User: The target is a bacterial rhodanese-like domain-containing protein.

Target sequence: MESISVDELKKKVLDSNPIHIVDVRTNEETTMGVIPGATTIPMDQIHDNLNQFNKNETYYIICAAGRRSAKVVECLEERGIHAINVEGGMNEWGDKGTVVDNI

Starting minibinder sequence: MSREERKFVREFWREFRKLQREVLRAVKEGKIRDEKTVREVYNEFWKKMLERAEAGKISKKRRKRVRKDGIMNLLFLFKYLKRLQ

The two are predicted to dock like this:
Amino acid sequence: MESISVDELKKKVLDSNPIHIVDVRTNEETTMGVIPGATTIPMDQIHDNLNQFNKNETYYIICAAGRRSAKVVECLEERGIHAINVEGGMNEWGDKGTVVDNI
Amino acid sequence: MSREERKFVREFWREFRKLQREVLRAVKEGKIRDEKTVREVYNEFWKKMLERAEAGKISKKRRKRVRKDGIMNLLFLFKYLKRLQ
């Protein structure tokens, strides 16, 4: 399975292109903050939300430490969806993420 | 990581979260409009956090990493906010 580090993820966004980041943590975890622009779909809801994924796009999947997101990447790849695991997860992001929905 | 380093890192991200809210508000209000200003605001914030790092005798390697992580995260937020506009 493909993977990248948190530092590489930040660089991709800062260098130019918007990317699709999907946070698969629980709702309790994501209320504390997310990576700005991330879509939240808890891991146990991925199967019910497969229609949100476009086979022509690449999705960067993040959780707290990289284990739940690896399982989601496997699930998406089995369905022909290009997904990349973010190693180290939000634990390596530095802060706990941003509550931008309050803008 | 030592006890002092864990305490410093925790305090840094707590204060950083306050800075993020201030920058988010300032961008929404049109008071921060470019990356140069974001970097200047961050540098003033870092000067304050550096005093705490010195008081806690935090290693130069830890200081450099935390400083870099902070600016990268703040610029990430700024770029996202500008894309929405």
């Amino acid at each position: 399975m493909e993977s990248i580090s948190v530092d590489e993820l930040k660089k991709k966004v800062l260098d130019s292109n918007p990317i699709h980041i999907v946070d698969v943590r629980t709702n309790e975890e994501t209320t504390m903050g997310v990576i700005p622009g991330a879509t939240t779909i808890p891991m146990d809801q991925i199967h019910d939300n497969l229609n949100q994924f476009n086979k022509n796009e690449t999705y960067y999947i993040i959780c707290a430490a990289g284990r739940r997101s690896a399982k989601v990447v496997e699930c998406l790849e089995e369905r022909g969806i290009h997904a990349i695991n973010v190693e180290g997860g939000m634990n390596e992001w530095g802060d706990k993420g941003t509550v931008v929905d309050n803008i | 990581m030592s006890r002092e380093e864990r305490k410093f890192v925790r305090e840094f991200w707590r204060e950083f979260r306050k800075l993020q809210r201030e920058v988010l508000r300032a961008v929404k209000e049109g008071k921060i409009r470019d990356e140069k200003t974001v970097r200047e605001v961050y540098n003033e914030f870092w000067k304050k956090m550096l005093e705490r790092a010195e008081a806690g005798k935090i290693s130069k390697k830890r200081r450099k990493r935390v400083r870099k992580d902070g600016i990268m995260n703040l610029l990430f937020l700024f770029k996202y906010l500008k894309r929405l506009q």

All structures and binding effects discussed here are computed predictions, not experimental measurements.

The first round is N73Y, in the binder's helix 3. N73 hydrogen-bonds to the target's K10, D95 and W93 backbone, and also rests against W93. Is the prediction a gain, a loss or no change?

Advisor: A large loss. The variant has no reliable placement on the target, so its contacts cannot be described. A tyrosine ring is probably too big to fit where the small amide makes its hydrogen bonds. The starting design remains the template, meaning the best design so far, on which each change is made.

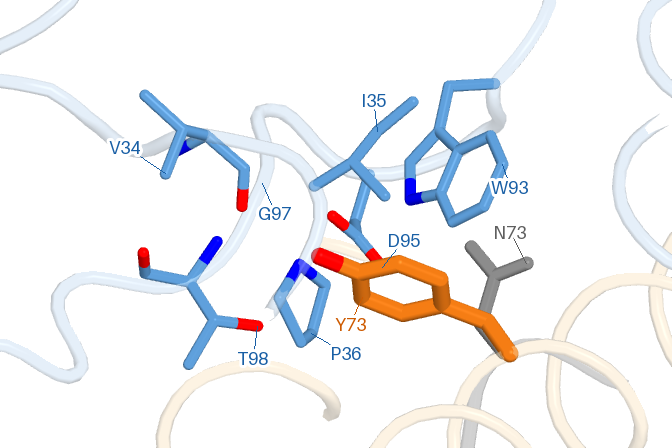
N73Y laid onto the earlier design's pose near target P36, W93 and D95, with the old side chain gray, the new one orange and target residues blue. Dashes in these pictures mark polar contacts in a single prediction; only those that persist from model to model count as bonds in the text.

User: Q20, in binder helix 1, hydrogen-bonds to the target's T98. Is predicted binding up, down or flat after Q20R?

Advisor: Down, by a lot, and no trustworthy bound arrangement emerges. Arginine can donate hydrogen bonds, but its longer, charged side chain may not fit the spacing that suits glutamine. The template keeps Q20.

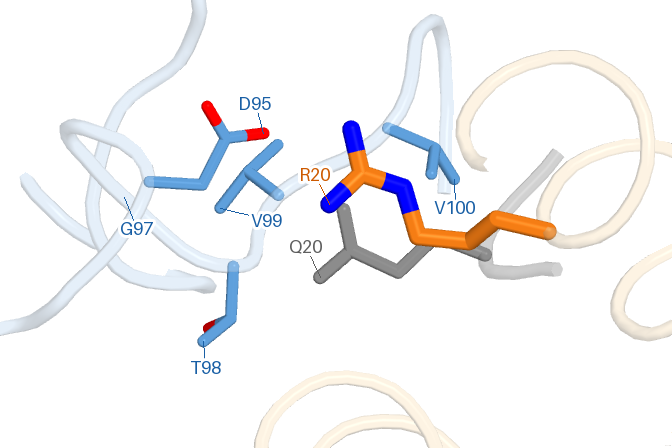
Q20R with target D95, G97, T98, V99 and V100.

User: W13, also in binder helix 1, lies against target G94 and D95 and hydrogen-bonds to the G94 backbone. Judge the W13N variant: does predicted binding drop?

Advisor: Yes, it drops sharply, and the binder's position becomes uncertain. Asparagine likely lacks the broad surface that an aromatic ring lays over this target loop. W13 stays.

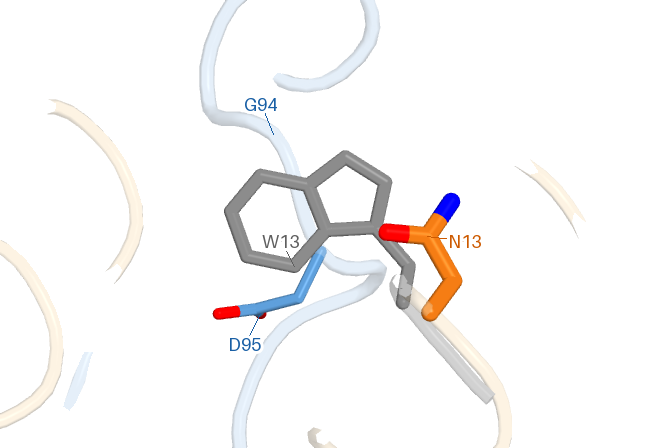
W13N laid onto the earlier design's pose, beside target G94 and D95.

User: In binder helix 3, K79 hydrogen-bonds to the backbone of target V13, L14 and S16. Is a gain, a loss or no change expected from K79I?

Advisor: Essentially no change. I79 gives up the hydrogen bonds and leans on target L14 instead. That nonpolar contact may offset their loss, especially if water competes for those backbone groups. The template retains K79.

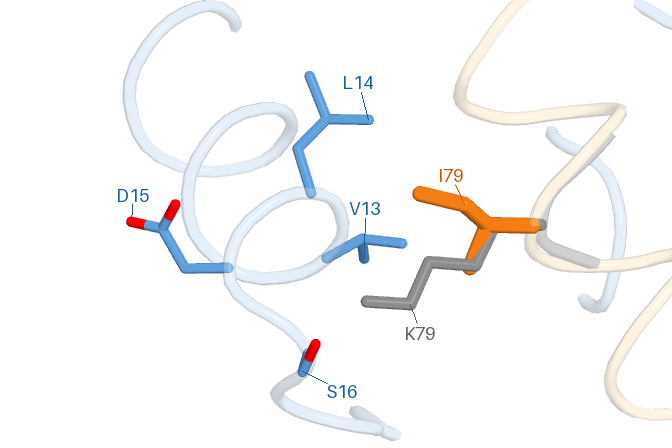
K79I beside target V13, L14, D15 and S16.

User: D69, in binder helix 3, sits close to the target's D7, another negative charge. Up, down or flat: modelled binding after D69E?

Advisor: Far down. The binder shifts, and E69 only grazes target G94 and D95. Binder R17, F76 and Y80 gain contacts with target V99, L14 and V13, respectively, while binder W13, F16 and M72 lose their packing against target G94, D95 and K10. Since the charge is the same, the extra length probably unsettles the fit. D69 is kept.

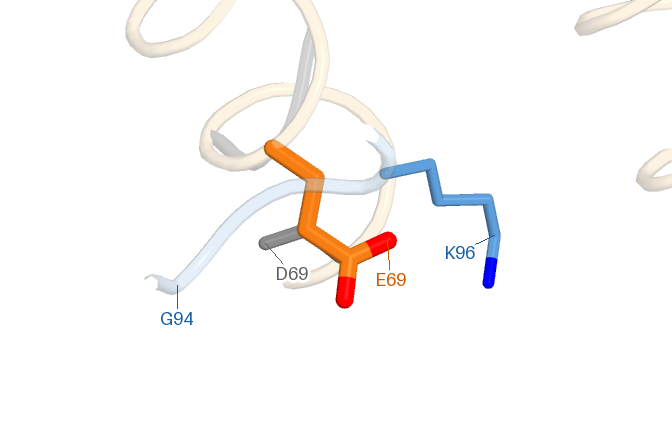
D69E with the old binder laid onto the new pose, near target G94 and K96.

User: Near the end of binder helix 3, R83 rests on the target's P18. Does R83E lower predicted binding?

Advisor: Yes, steeply, leaving no dependable picture of the complex. Glutamate may be too short to cover the proline, and reversing the charge may weaken attraction to a target that is acidic overall. The template keeps R83.

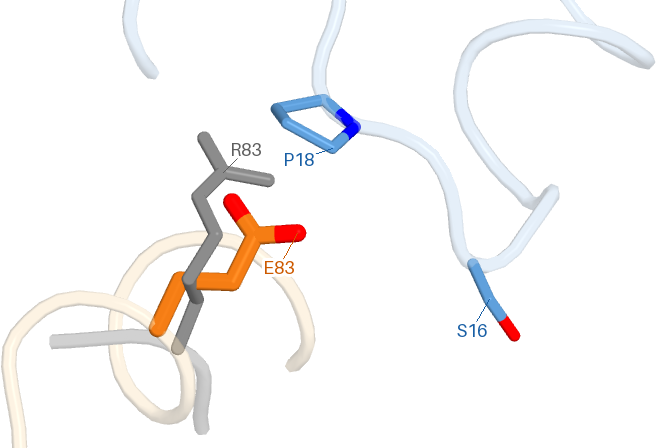
R83E next to target S16 and P18.

User: This round is L24I, in binder helix 1, where leucine touches the target's last residue, I103. Predicted gain, loss or no change?

Advisor: A gain. I24 contacts both N102 and I103 of the target. Elsewhere, binder K28 adds a hydrogen bond to the I103 backbone, and binder L75 settles against target L14. Branching closer to the backbone seems to suit the target's tail while keeping the position nonpolar. The L24I variant becomes the template.

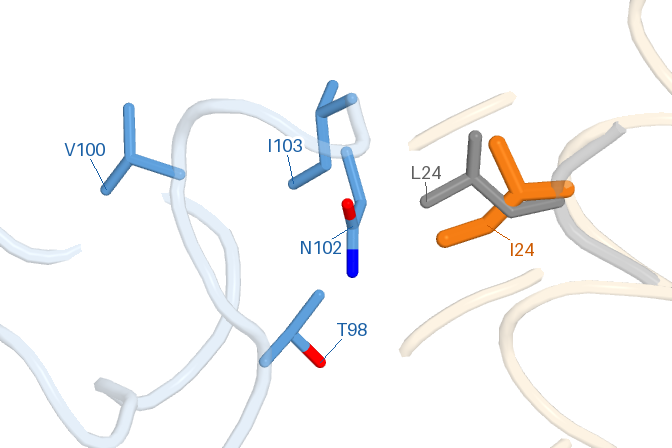
L24I with target T98, V100, N102 and I103.

User: In this template, Q20 of helix 1 hydrogen-bonds to target D95 as well as T98. Does Q20N send computed binding up, down or leave it flat?

Advisor: Down, heavily, with no credible bound position. Asparagine has the same amide on a shorter stem and probably cannot reach those partners. Together with Q20R, this suggests that the site is particular about length. Q20 stays.

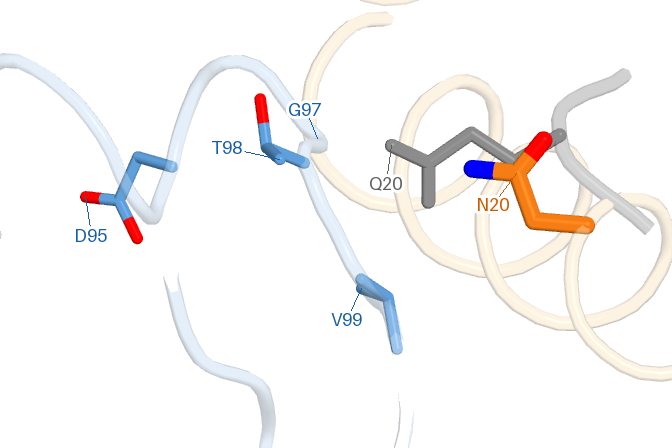
Q20N near target D95, G97, T98 and V99.

User: K28, in binder helix 1, lies along target I103 and hydrogen-bonds to its backbone. Judge K28L: is binding expected to drop?

Advisor: Yes, it drops a long way. L28 makes no lasting contact with the target. Leucine's side chain cannot donate a hydrogen bond, so the likely cost is a lost polar hold on the end of the target chain. The change is not carried forward.

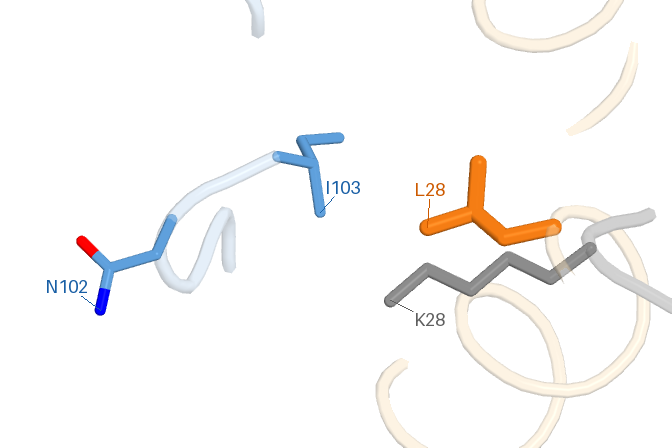
K28L beside target N102 and I103.

User: F76, in binder helix 3, sits among target K10, V13, I35, P36 and W93. Do the predictions show a gain, a loss or no change from F76I?

Advisor: A gain. I76 trades target I35 for L14 and keeps the other partners. Binder D69 also forms a salt bridge with target K10, although binder L75 eases away from L14. A smaller, branched hydrophobic residue may let the helix seat more comfortably on this largely nonpolar patch. The template now carries L24I and F76I.

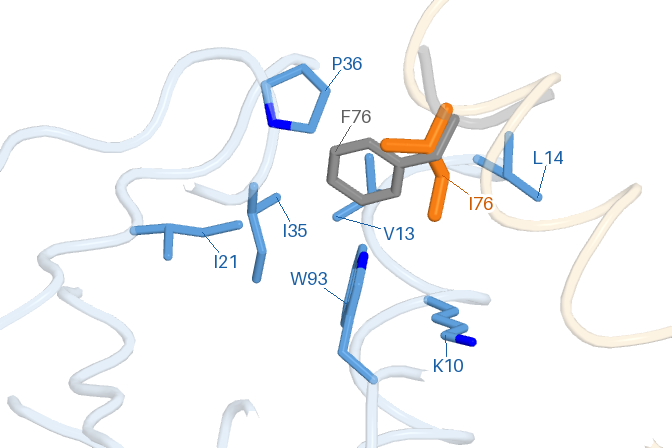
F76I among target K10, V13, L14, I35, P36 and W93.

User: R21, in binder helix 1, only brushes the target's N102. Up, down or flat: predicted binding after R21E?

Advisor: Flat. E21 has the same faint contact with N102. The position is probably too peripheral for even a charge reversal to matter much. The template keeps R21.

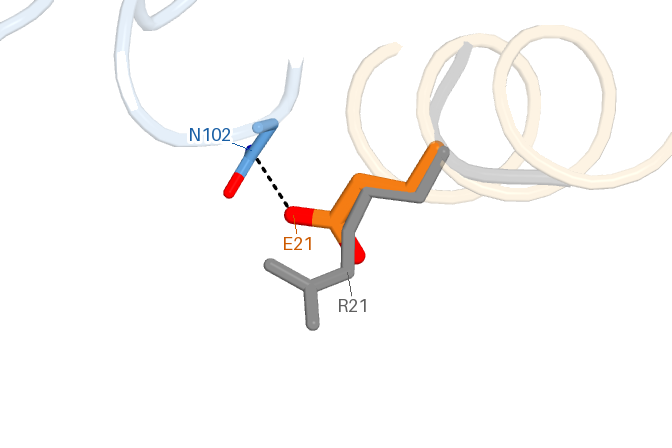
R21E with target N102.

User: Y80, in binder helix 3, covers target P36, G37 and I103. Does modelled binding fall with Y80R?

Advisor: No, it holds about steady. R80 still meets P36 and G37 but no longer I103. Arginine's long stem and flat tip can plausibly stand in for a ring over this loop. Y80 remains in the template.

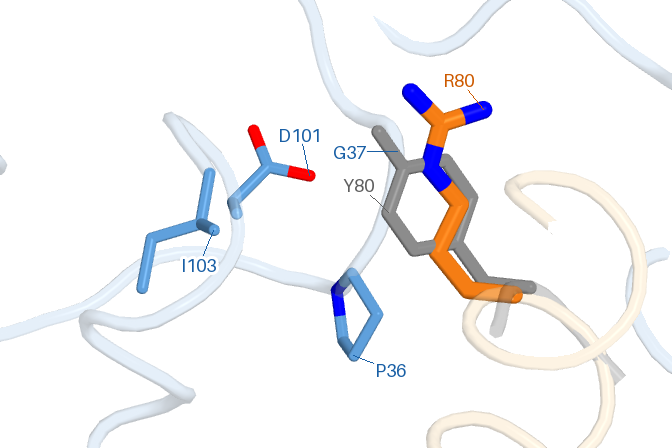
Y80R near target P36, G37, D101 and I103.

User: This round returns to W13 in binder helix 1, which lies over target G94 and D95 and hydrogen-bonds to the G94 backbone. Computed gain, loss or no change from W13F?

Advisor: No real change. F13 loses the hydrogen bond but still covers G94 and D95. Binder D69 gains contact with target G94, while binder K28 stops packing against target I103. Set beside W13N, this suggests that the aromatic surface matters more than the hydrogen bond. The template retains W13.

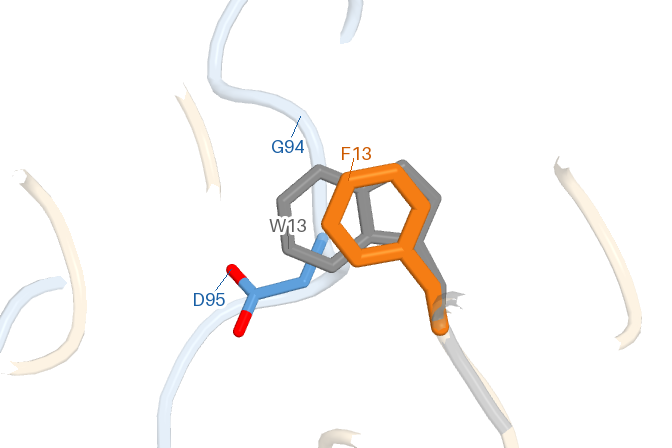
W13F beside target G94 and D95.

User: L75, in binder helix 3, now just skims the target's L14. Is expected binding up, down or flat after L75T?

Advisor: Roughly flat. T75 makes firmer contact with L14, but binder K79 loses its hydrogen bonds to the target's V13 and L14 backbone, and binder K28 loses its packing against target I103. These effects may cancel, or each may simply be small. L75 is kept.

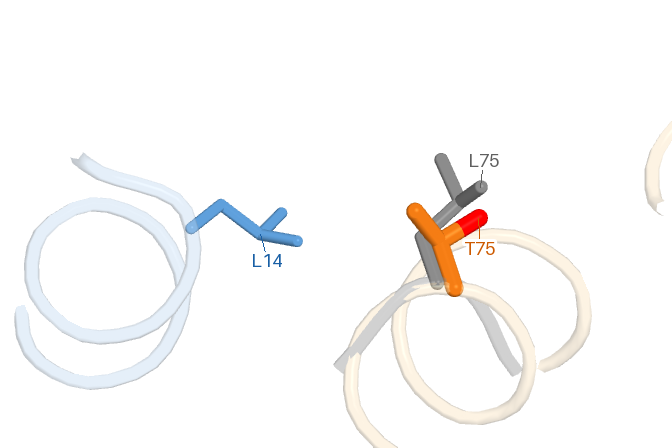
L75T next to target L14.

User: F16, in binder helix 1, rests against the target's D95. Judge the F16Y variant: does predicted binding drop?

Advisor: No, it stays about level. Y16 rests against D95 too, and its hydroxyl finds no hydrogen-bond partner on the target, so it presumably adds little. The template is unchanged.

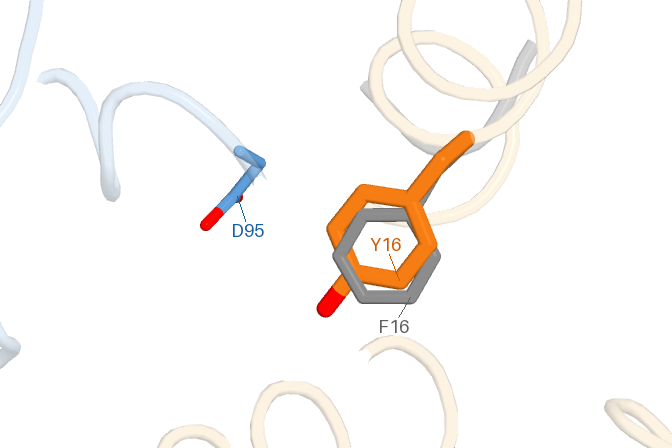
F16Y with target D95.

User: F16H puts a smaller, more polar ring at that same contact with target D95. Predicted gain, loss or no change?

Advisor: No appreciable change. H16 hardly reaches D95, and binder K28 no longer lies against target I103. With tyrosine also tolerated, close packing at position 16 appears to contribute little. F16 stays.

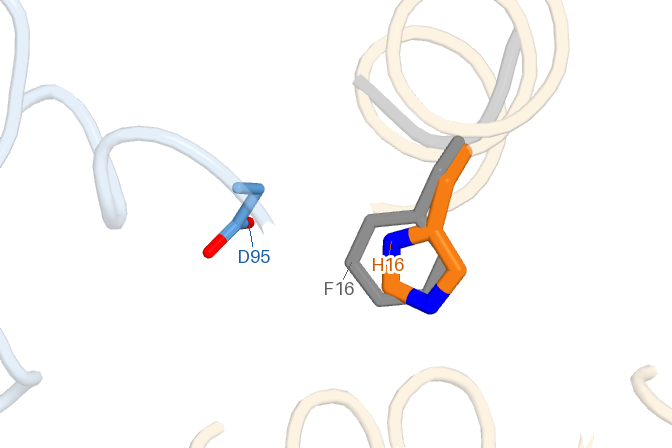
F16H beside target D95.

User: Which design ranks best overall?

Advisor: The one carrying L24I and F76I. Its predicted binding is far better than the starting design's, and its interface is modelled with confidence.

Final sequence: MSREERKFVREFWREFRKLQREVIRAVKEGKIRDEKTVREVYNEFWKKMLERAEAGKISKKRRKRVRKDGIMNLLILFKYLKRLQ

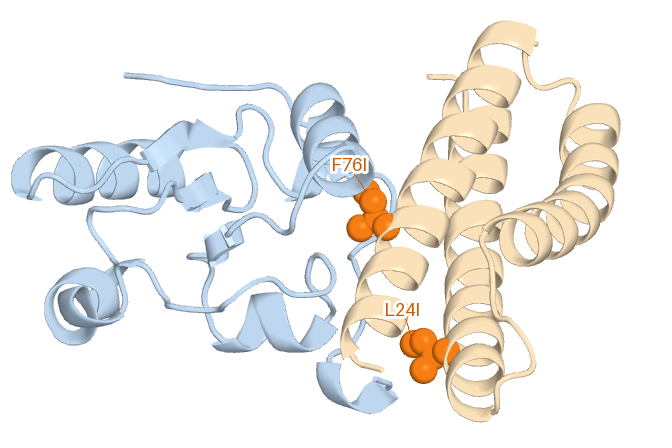
The whole final complex, with the target pale blue, the binder pale orange and the side chains that differ from the start as orange spheres.

User: What does this target want from a binder?

Advisor: The predictions favor closely fitted polar side chains alongside compact hydrophobic ones. On binder helix 3, that means N73 hydrogen-bonding to target K10, D95 and the W93 backbone, and isoleucine at 76 against the patch around target V13, L14, P36 and W93. They also favor the short aspartate at 69, which pairs with target K10, and arginine at 83 over target P18.

On binder helix 1, they favor an aromatic ring at 13 over target G94 and D95, glutamine at 20 reaching target D95 and T98, and isoleucine at 24 with lysine at 28 holding the target's tail. K28's hydrogen bond seems to count for more than its packing, which several variants lose at no evident cost. Binder R17, R65, M72 and L77 also contact the target, but no change tests their importance.

Binder positions 16, 21, 75, 79 and 80 accept the substitutions tried without a predicted benefit. The changes to avoid are a bulky ring at 73, a small polar residue at 13, leucine at 28, a negative charge at 83 and arginine at 20. Even conservative changes need care here: Q20N and D69E each alter length by a single carbon, and both sharply weaken predicted binding.